Client: The target is a phage head-tail adapter protein from Cytophagales: MIDLNNFRYIISIFNILKEKNSVGQEKEVLNHYSDFYCAKYDWSNKEQYEGKNLIESNIKVFRIYYDENINTSYVLKFEDKFYDIKGVKEIGYKDGIEITAQYKSNK

The starting minibinder is: SERERLEKELEELREFLKIYEKELKDSDPKEEKYEIETSNKMTASGLKKMIKFVKKMIKRTEEKIKNQ

Here is the predicted structure of the unmutated complex.
Amino acid sequence: MIDLNNFRYIISIFNILKEKNSVGQEKEVLNHYSDFYCAKYDWSNKEQYEGKNLIESNIKVFRIYYDENINTSYVLKFEDKFYDIKGVKEIGYKDGIEITAQYKSNK
Amino acid sequence: SERERLEKELEELREFLKIYEKELKDSDPKEEKYEIETSNKMTASGLKKMIKFVKKMIKRTEEKIKNQ
């Protein structure tokens, strides 16, 4: 179940649109999809990984209310940094989603 | 018990609904456009979406309690 007491953070979600520039080349632009209060989980807690080494230290996990549209093609912004969405997992029966995001170093 | 868990969940959902509705009432639609570009602040449209989901969860939780 989603625990609203932990929804202390804000994320912005964007979908990628493809637009042609003046020379007919397709380019990607960020379109604001929505904002969410969210829970953020400390990735440094590794008790759930059964001895696996977390080499992806730039990974953050967020929980928000259920949304049927957000997928791995979307982009997440948190504290002025952009993250690639690596996974989206449904929580319960449409109670929420859990987003696994990886920091994008080139933004 | 399951009923006690559901009743606690319902109380929490109602409390957050009040918080989000107050934030929406206090929001300035004129500022929303600027905040999307420069700020980490919730937009009115985002708040409306969250309020709709919290209301839905409240109804679902109420039904679960009624079926206990």

Consultant: All structures and binding changes here are computed predictions, not measurements.

Client: What do Y20Q, M42L, F53Y and K56Y do together?

Consultant: The starting design has no reliable pose, so the old residues have no assignable contacts. The modelled interface improves greatly, making this candidate the parent. Loop residue Leu42 rests on target Ile10, Asp35, Phe36 and Tyr37, which Gln20 grazes. In helix 3, Tyr56 lies against target Lys94, while Tyr53 packs against target Tyr65 and Tyr66 and hydrogen-bonds to the backbone of Lys94 and Asp95. Its added hydroxyl plausibly helps, though no mutation is isolated.

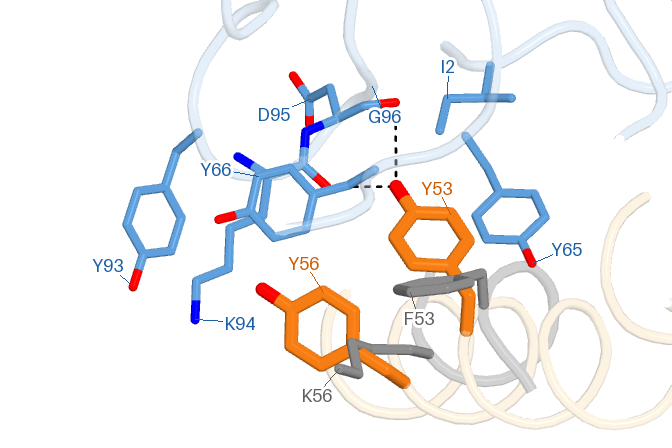
F53Y and K56Y near target Tyr65, Tyr66, Lys94 and Asp95, with old side chains gray, new ones orange and target residues blue. In every panel, a dashed line is a polar contact in that particular model; a bond that most other predictions lack is treated as absent in the text.

Client: And E9D, F16L, E37M and L42F?

Consultant: In helix 1, Glu9 touches target Met1, and Phe16 target Leu4. The backbone of Glu37, in helix 2, bonds to target Lys77, and Leu42 covers the target's Ile10 patch. This candidate comes out far behind in the prediction, without a dependable pose. Phenylalanine may be too bulky at 42.

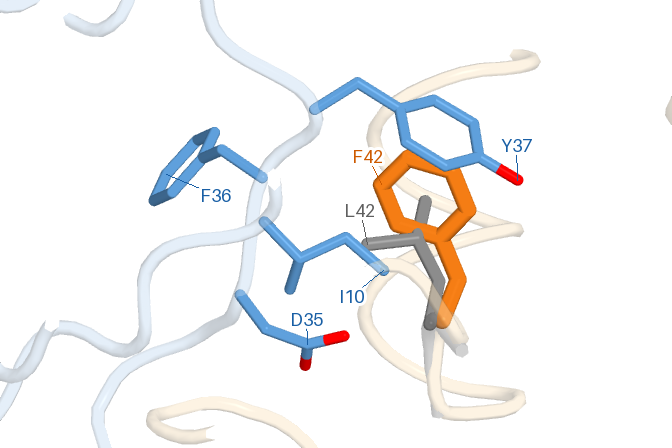
L42F overlaid on the parent's pose, beside target Ile10, Phe36 and Tyr37.

Client: What about E15R with K41R?

Consultant: Glu15 has no lasting contact, and Lys41 brushes target Ile10 and Asp35. The modelled interaction gets much weaker. Arg15 stays uninvolved and Arg41 grazes target Ile10 and Tyr37, but binder Ile36 loses target Phe14 and His32, and Glu37 loses its backbone bond. Helix 2 apparently shifts, for unclear reasons.

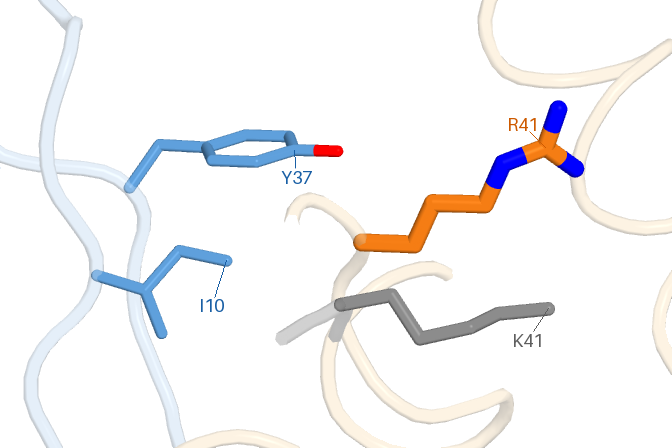
K41R beside target Ile10 and Tyr37.

Client: Suppose K41R comes with F16N?

Consultant: Phe16 leans on target Leu4, while Lys41 sits at the contact's edge. The pair is expected to reduce affinity sharply, and no convincing pose remains. Small, polar asparagine is probably a poor partner for leucine.

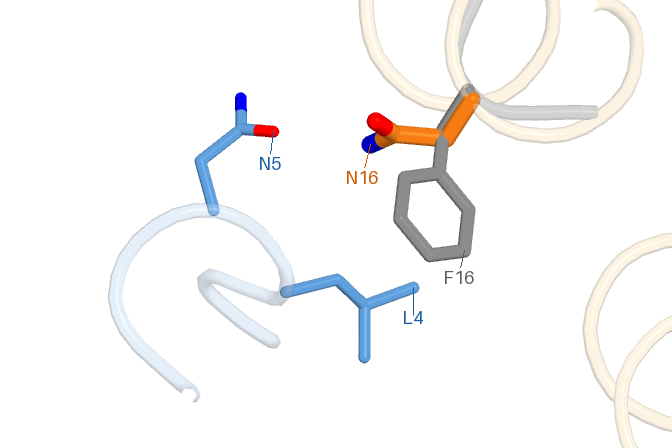
F16N overlaid on the parent's pose, near target Leu4 and Asn5.

Client: How do F16L, M50L, Y56D and M57L fare?

Consultant: Besides Phe16, these alter helix 3. Met50 lies on target Tyr37 and Tyr65, with a backbone bond to the latter. Tyr56 meets target Lys94, and Met57 skims target Ile2, Lys94 and Asp95. The modelled interface deteriorates badly, leaving the pose uncertain. Branched leucine may fit between the tyrosines less well than flexible methionine.

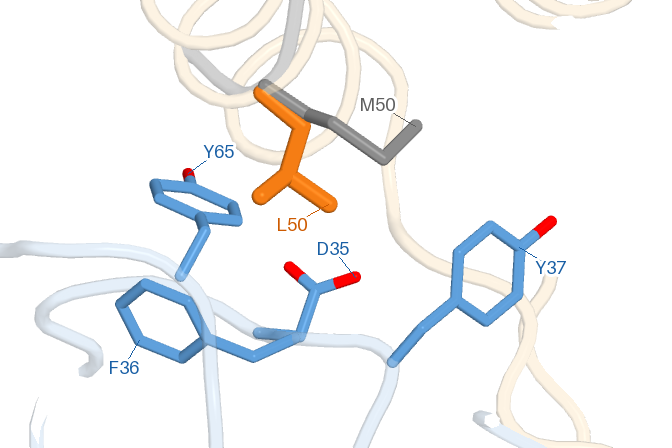
M50L overlaid on the parent's pose, near target Tyr37 and Tyr65.

Client: What happens with L42A, G46A, Y53D and R60H?

Consultant: Leu42 and Tyr53 both pack extensively, and Gly46 lies just against target Ser34, Asp35 and Tyr65. Arg60 bonds to the target's Tyr93 backbone and forms a salt bridge with Asp95. The prediction puts this candidate far behind, with no trustworthy pose. Shorter side chains likely sacrifice packing and the bridge, and Asp53 could repel target Asp95.

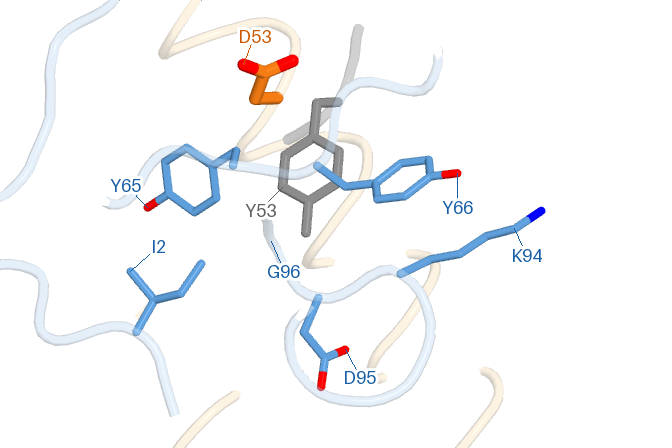
Y53D near target Tyr65, Tyr66 and Asp95.

Client: And S39G with Y53F?

Consultant: Loop residue Ser39 hydrogen-bonds to target Ser12, and Tyr53 to the backbone of target Lys94 and Asp95. The modelled interaction becomes far weaker. Those bonds vanish: Gly39 only skims target Ile10, while Phe53 rests on target Tyr65 and Asp95. Binder Lys49 also trades target Tyr33 and Phe36 for Ser34. Either missing hydroxyl could be responsible.

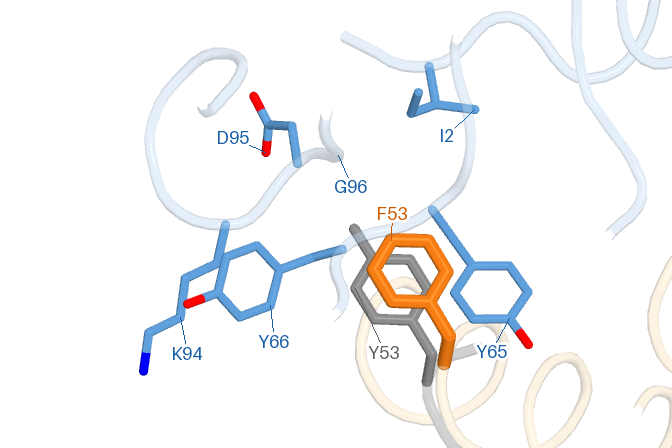
Y53F beside target Tyr65, Lys94 and Asp95.

Client: What of F16Q and N40S?

Consultant: Phe16 contacts target Leu4, and Asn40 lightly meets target Ile10. Predicted affinity falls steeply. Both replacements keep those partners, so the contacts don't explain it, although glutamine offers less nonpolar surface than phenylalanine.

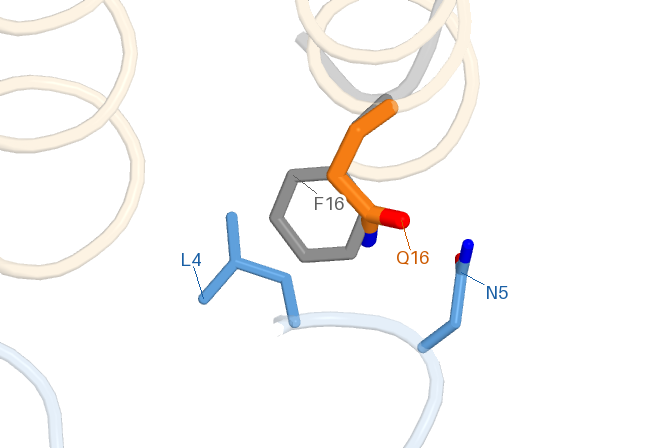
F16Q near target Leu4 and Asn5.

Client: How about E35L with K41R?

Consultant: Glu35, in helix 2, has no persistent target contact, and Lys41 brushes target Ile10 and Asp35. This candidate comes out ahead in the prediction and becomes the parent. Leu35 makes no lasting contact either, and Arg41 brushes the same residues. Leucine might stabilize the helix, but that is conjecture. Since K41R also appears in poorer candidates, it earns no separate credit.

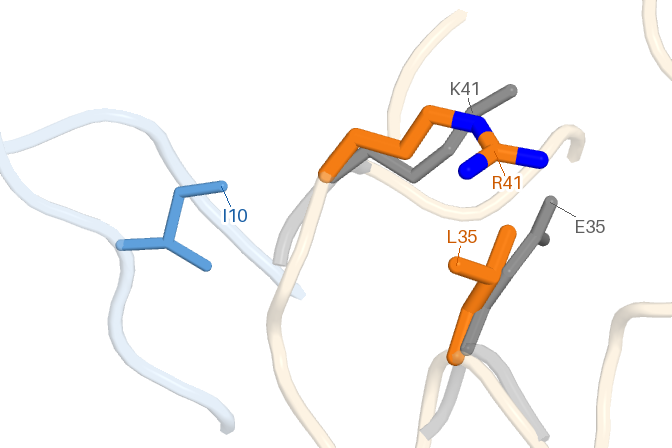
K41R and E35L, with target Ile10.

Client: What do F16L and Y53L give?

Consultant: Phe16 still meets target Leu4, and Tyr53 now packs against target Ile2 alongside its earlier partners. The modelled interface deteriorates severely, with no reliable pose. Leucine lacks the ring's breadth at either site, and cannot supply the hydroxyl at 53.

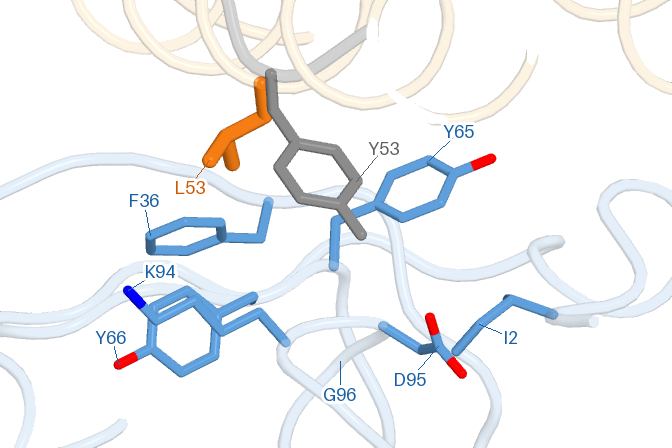
Y53L near target Ile2, Tyr65 and Tyr66.

Client: And I36V, S39Y, R41K and R60K?

Consultant: Ile36 sits on target Phe14 and His32. Ser39 now rests on target Ile10, which Arg41 grazes, and Arg60 holds target Tyr93 and Asp95. These mutations are expected to reduce affinity greatly, and the pose becomes uncertain. Tyrosine may crowd the loop, while lysine keeps arginine's charge but offers less versatile hydrogen bonding.

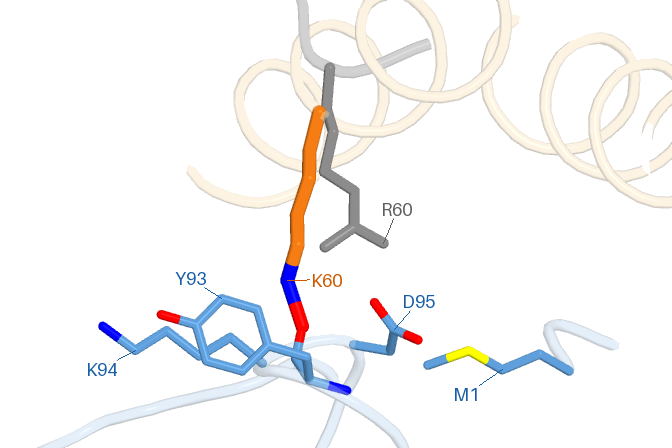
R60K near target Tyr93, Lys94 and Asp95.

Client: What about S39F, R41T, L42V and K49A?

Consultant: The three loop residues gather around target Ile10. Lys49, in helix 3, lies along target Tyr33, Phe36 and Tyr65, hydrogen-bonding to Tyr33 and forming a salt bridge with Asp67. The candidate falls far behind in the prediction and has no settled pose. Alanine cannot make that bridge, and valine may underfill the space at 42.

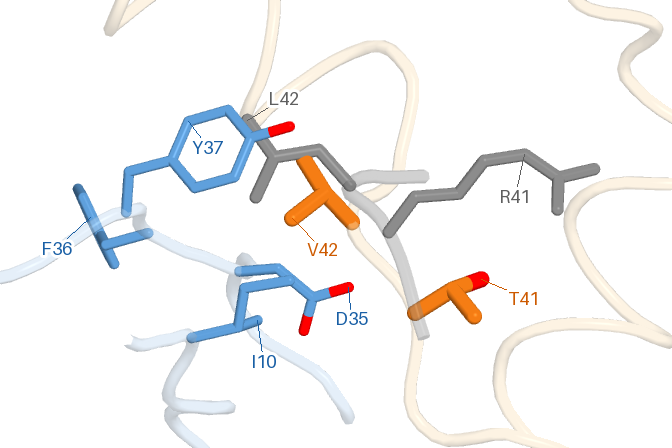
L42V and R41T near target Ile10, Asp35, Phe36 and Tyr37.

Client: Suppose we take E9V, F16L, G46Y and Y53K?

Consultant: Glu9 now only brushes target Met1, Phe16 meets target Leu4, and Gly46 and Tyr53 both adjoin target Tyr65. The modelled interaction gets much weaker, without a credible pose. A ring may not fit where glycine sits, and Lys53 gives up aromatic packing.

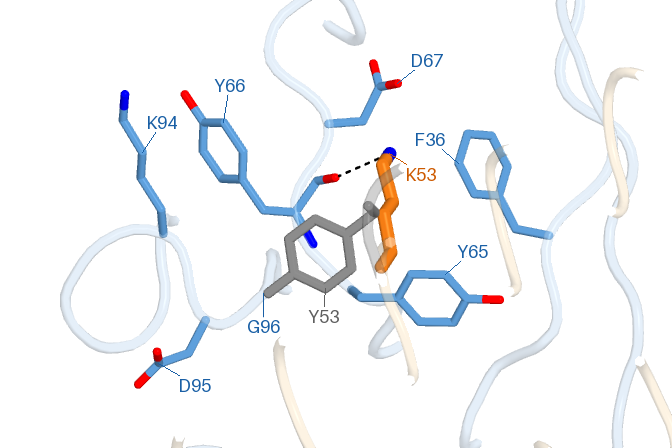
Y53K near target Tyr65, Tyr66 and Asp95.

Client: How does K49R with Y53Q compare?

Consultant: Lys49 links target Tyr33 and Asp67, while Tyr53 joins the target's Tyr65 region to its Lys94 loop. The modelled interface deteriorates, though not drastically. Arg49 keeps both links and adds a bond to target Ser34. Gln53 retains target Tyr65, Tyr66 and the Lys94 bond, but loses Ile2 and the Asp95 bond. Binder Phe16, Val54 and Met57 gain contact with target Tyr65, while Met50 loses its backbone bond there. Preserving much of the polar network may limit the damage.

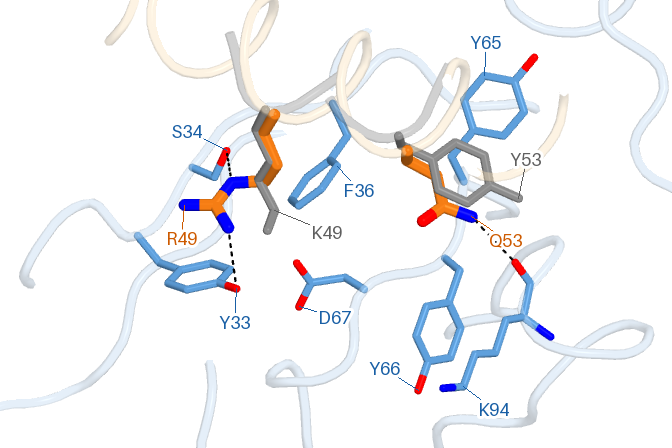
K49R and Y53Q near target Tyr33, Tyr65, Asp67 and Lys94.

Client: And Q20Y with I36T?

Consultant: Gln20 grazes target Tyr37, and Ile36 covers target Phe14 and His32. Expected affinity drops sharply. Tyr20 packs against Tyr37, but Thr36 loses steady contact. Binder Glu37 and Thr43 lose their backbone bonds, and binder Glu12 approaches the like-charged target Asp3. Despite new contacts from binder Phe16 and Leu42, the fit seems disturbed, perhaps because threonine is too small and polar for that patch.

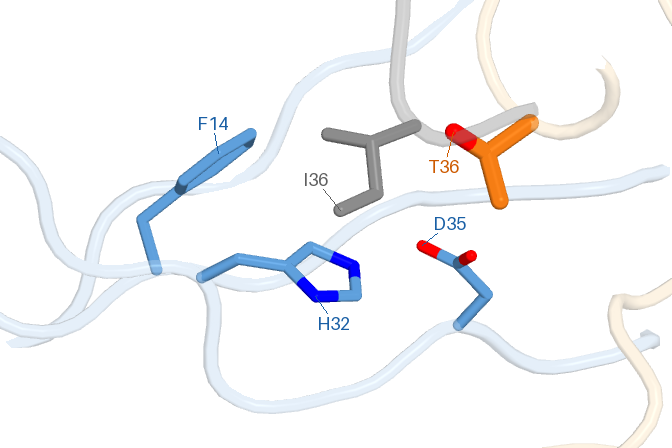
I36T near target Phe14 and His32.

Client: What do T43Q and K49I do?

Consultant: Loop residue Thr43 packs against target Asp35, bonding through both backbone and side chain, and Lys49 pairs with target Asp67. The modelled interaction gets far weaker, and no dependable pose emerges. Isoleucine removes the charge, and glutamine may be too long to reproduce threonine's bond.

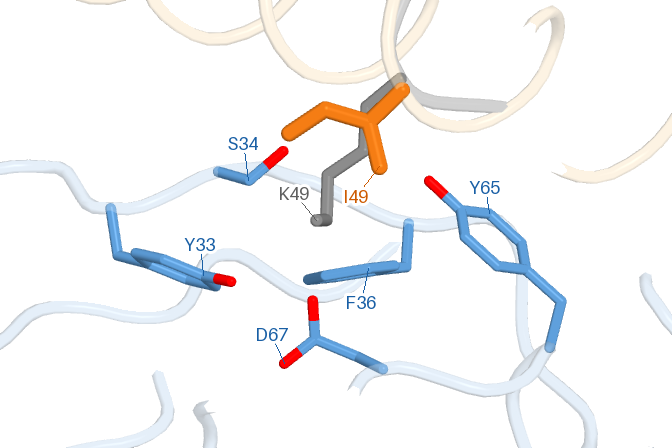
K49I overlaid on the parent's pose, near target Tyr33, Phe36 and Asp67.

Client: Which design is best overall?

Consultant: The one carrying Y20Q, E35L, K41R, M42L, F53Y and K56Y, which has a confidently predicted interface and comes out far ahead of the start: SERERLEKELEELREFLKIQEKELKDSDPKEEKYLIETSNRLTASGLKKMIKYVKYMIKRTEEKIKNQ

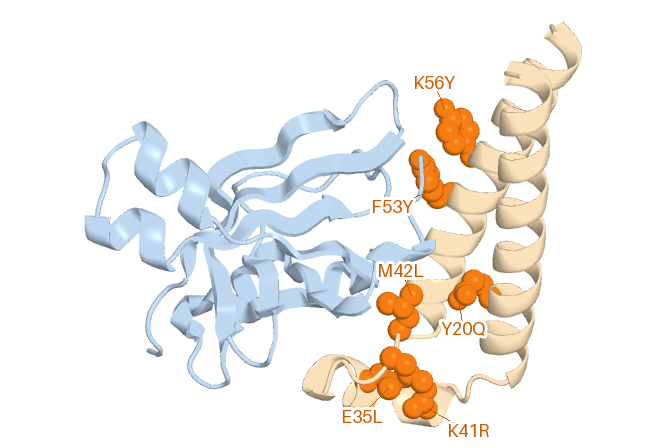
The final complex, with the target pale blue, the binder pale orange and mutated side chains as orange spheres.

Client: So what does this target want?

Consultant: The predictions favor nonpolar packing held in place by polar bonds. In binder helix 3, that means tyrosine at 53 to span target Tyr65 and the Lys94–Asp95 backbone, flexible Met50 against the target's tyrosines, and Tyr56 against target Lys94. Long, positive side chains at 49 and 60 suit target Asp67 and Asp95. Elsewhere, they favor leucine at 42 on the target's Ile10 patch, Thr43 bonding to target Asp35, hydrophobic Ile36 on target Phe14 and His32, and aromatic Phe16 on target Leu4.

They disfavor bulk at 39 and 46, smaller or polar replacements at 16 and 36, and loss of the charge at 49 or the ring and hydroxyl at 53. Because every candidate combines mutations, each of these preferences remains an inference.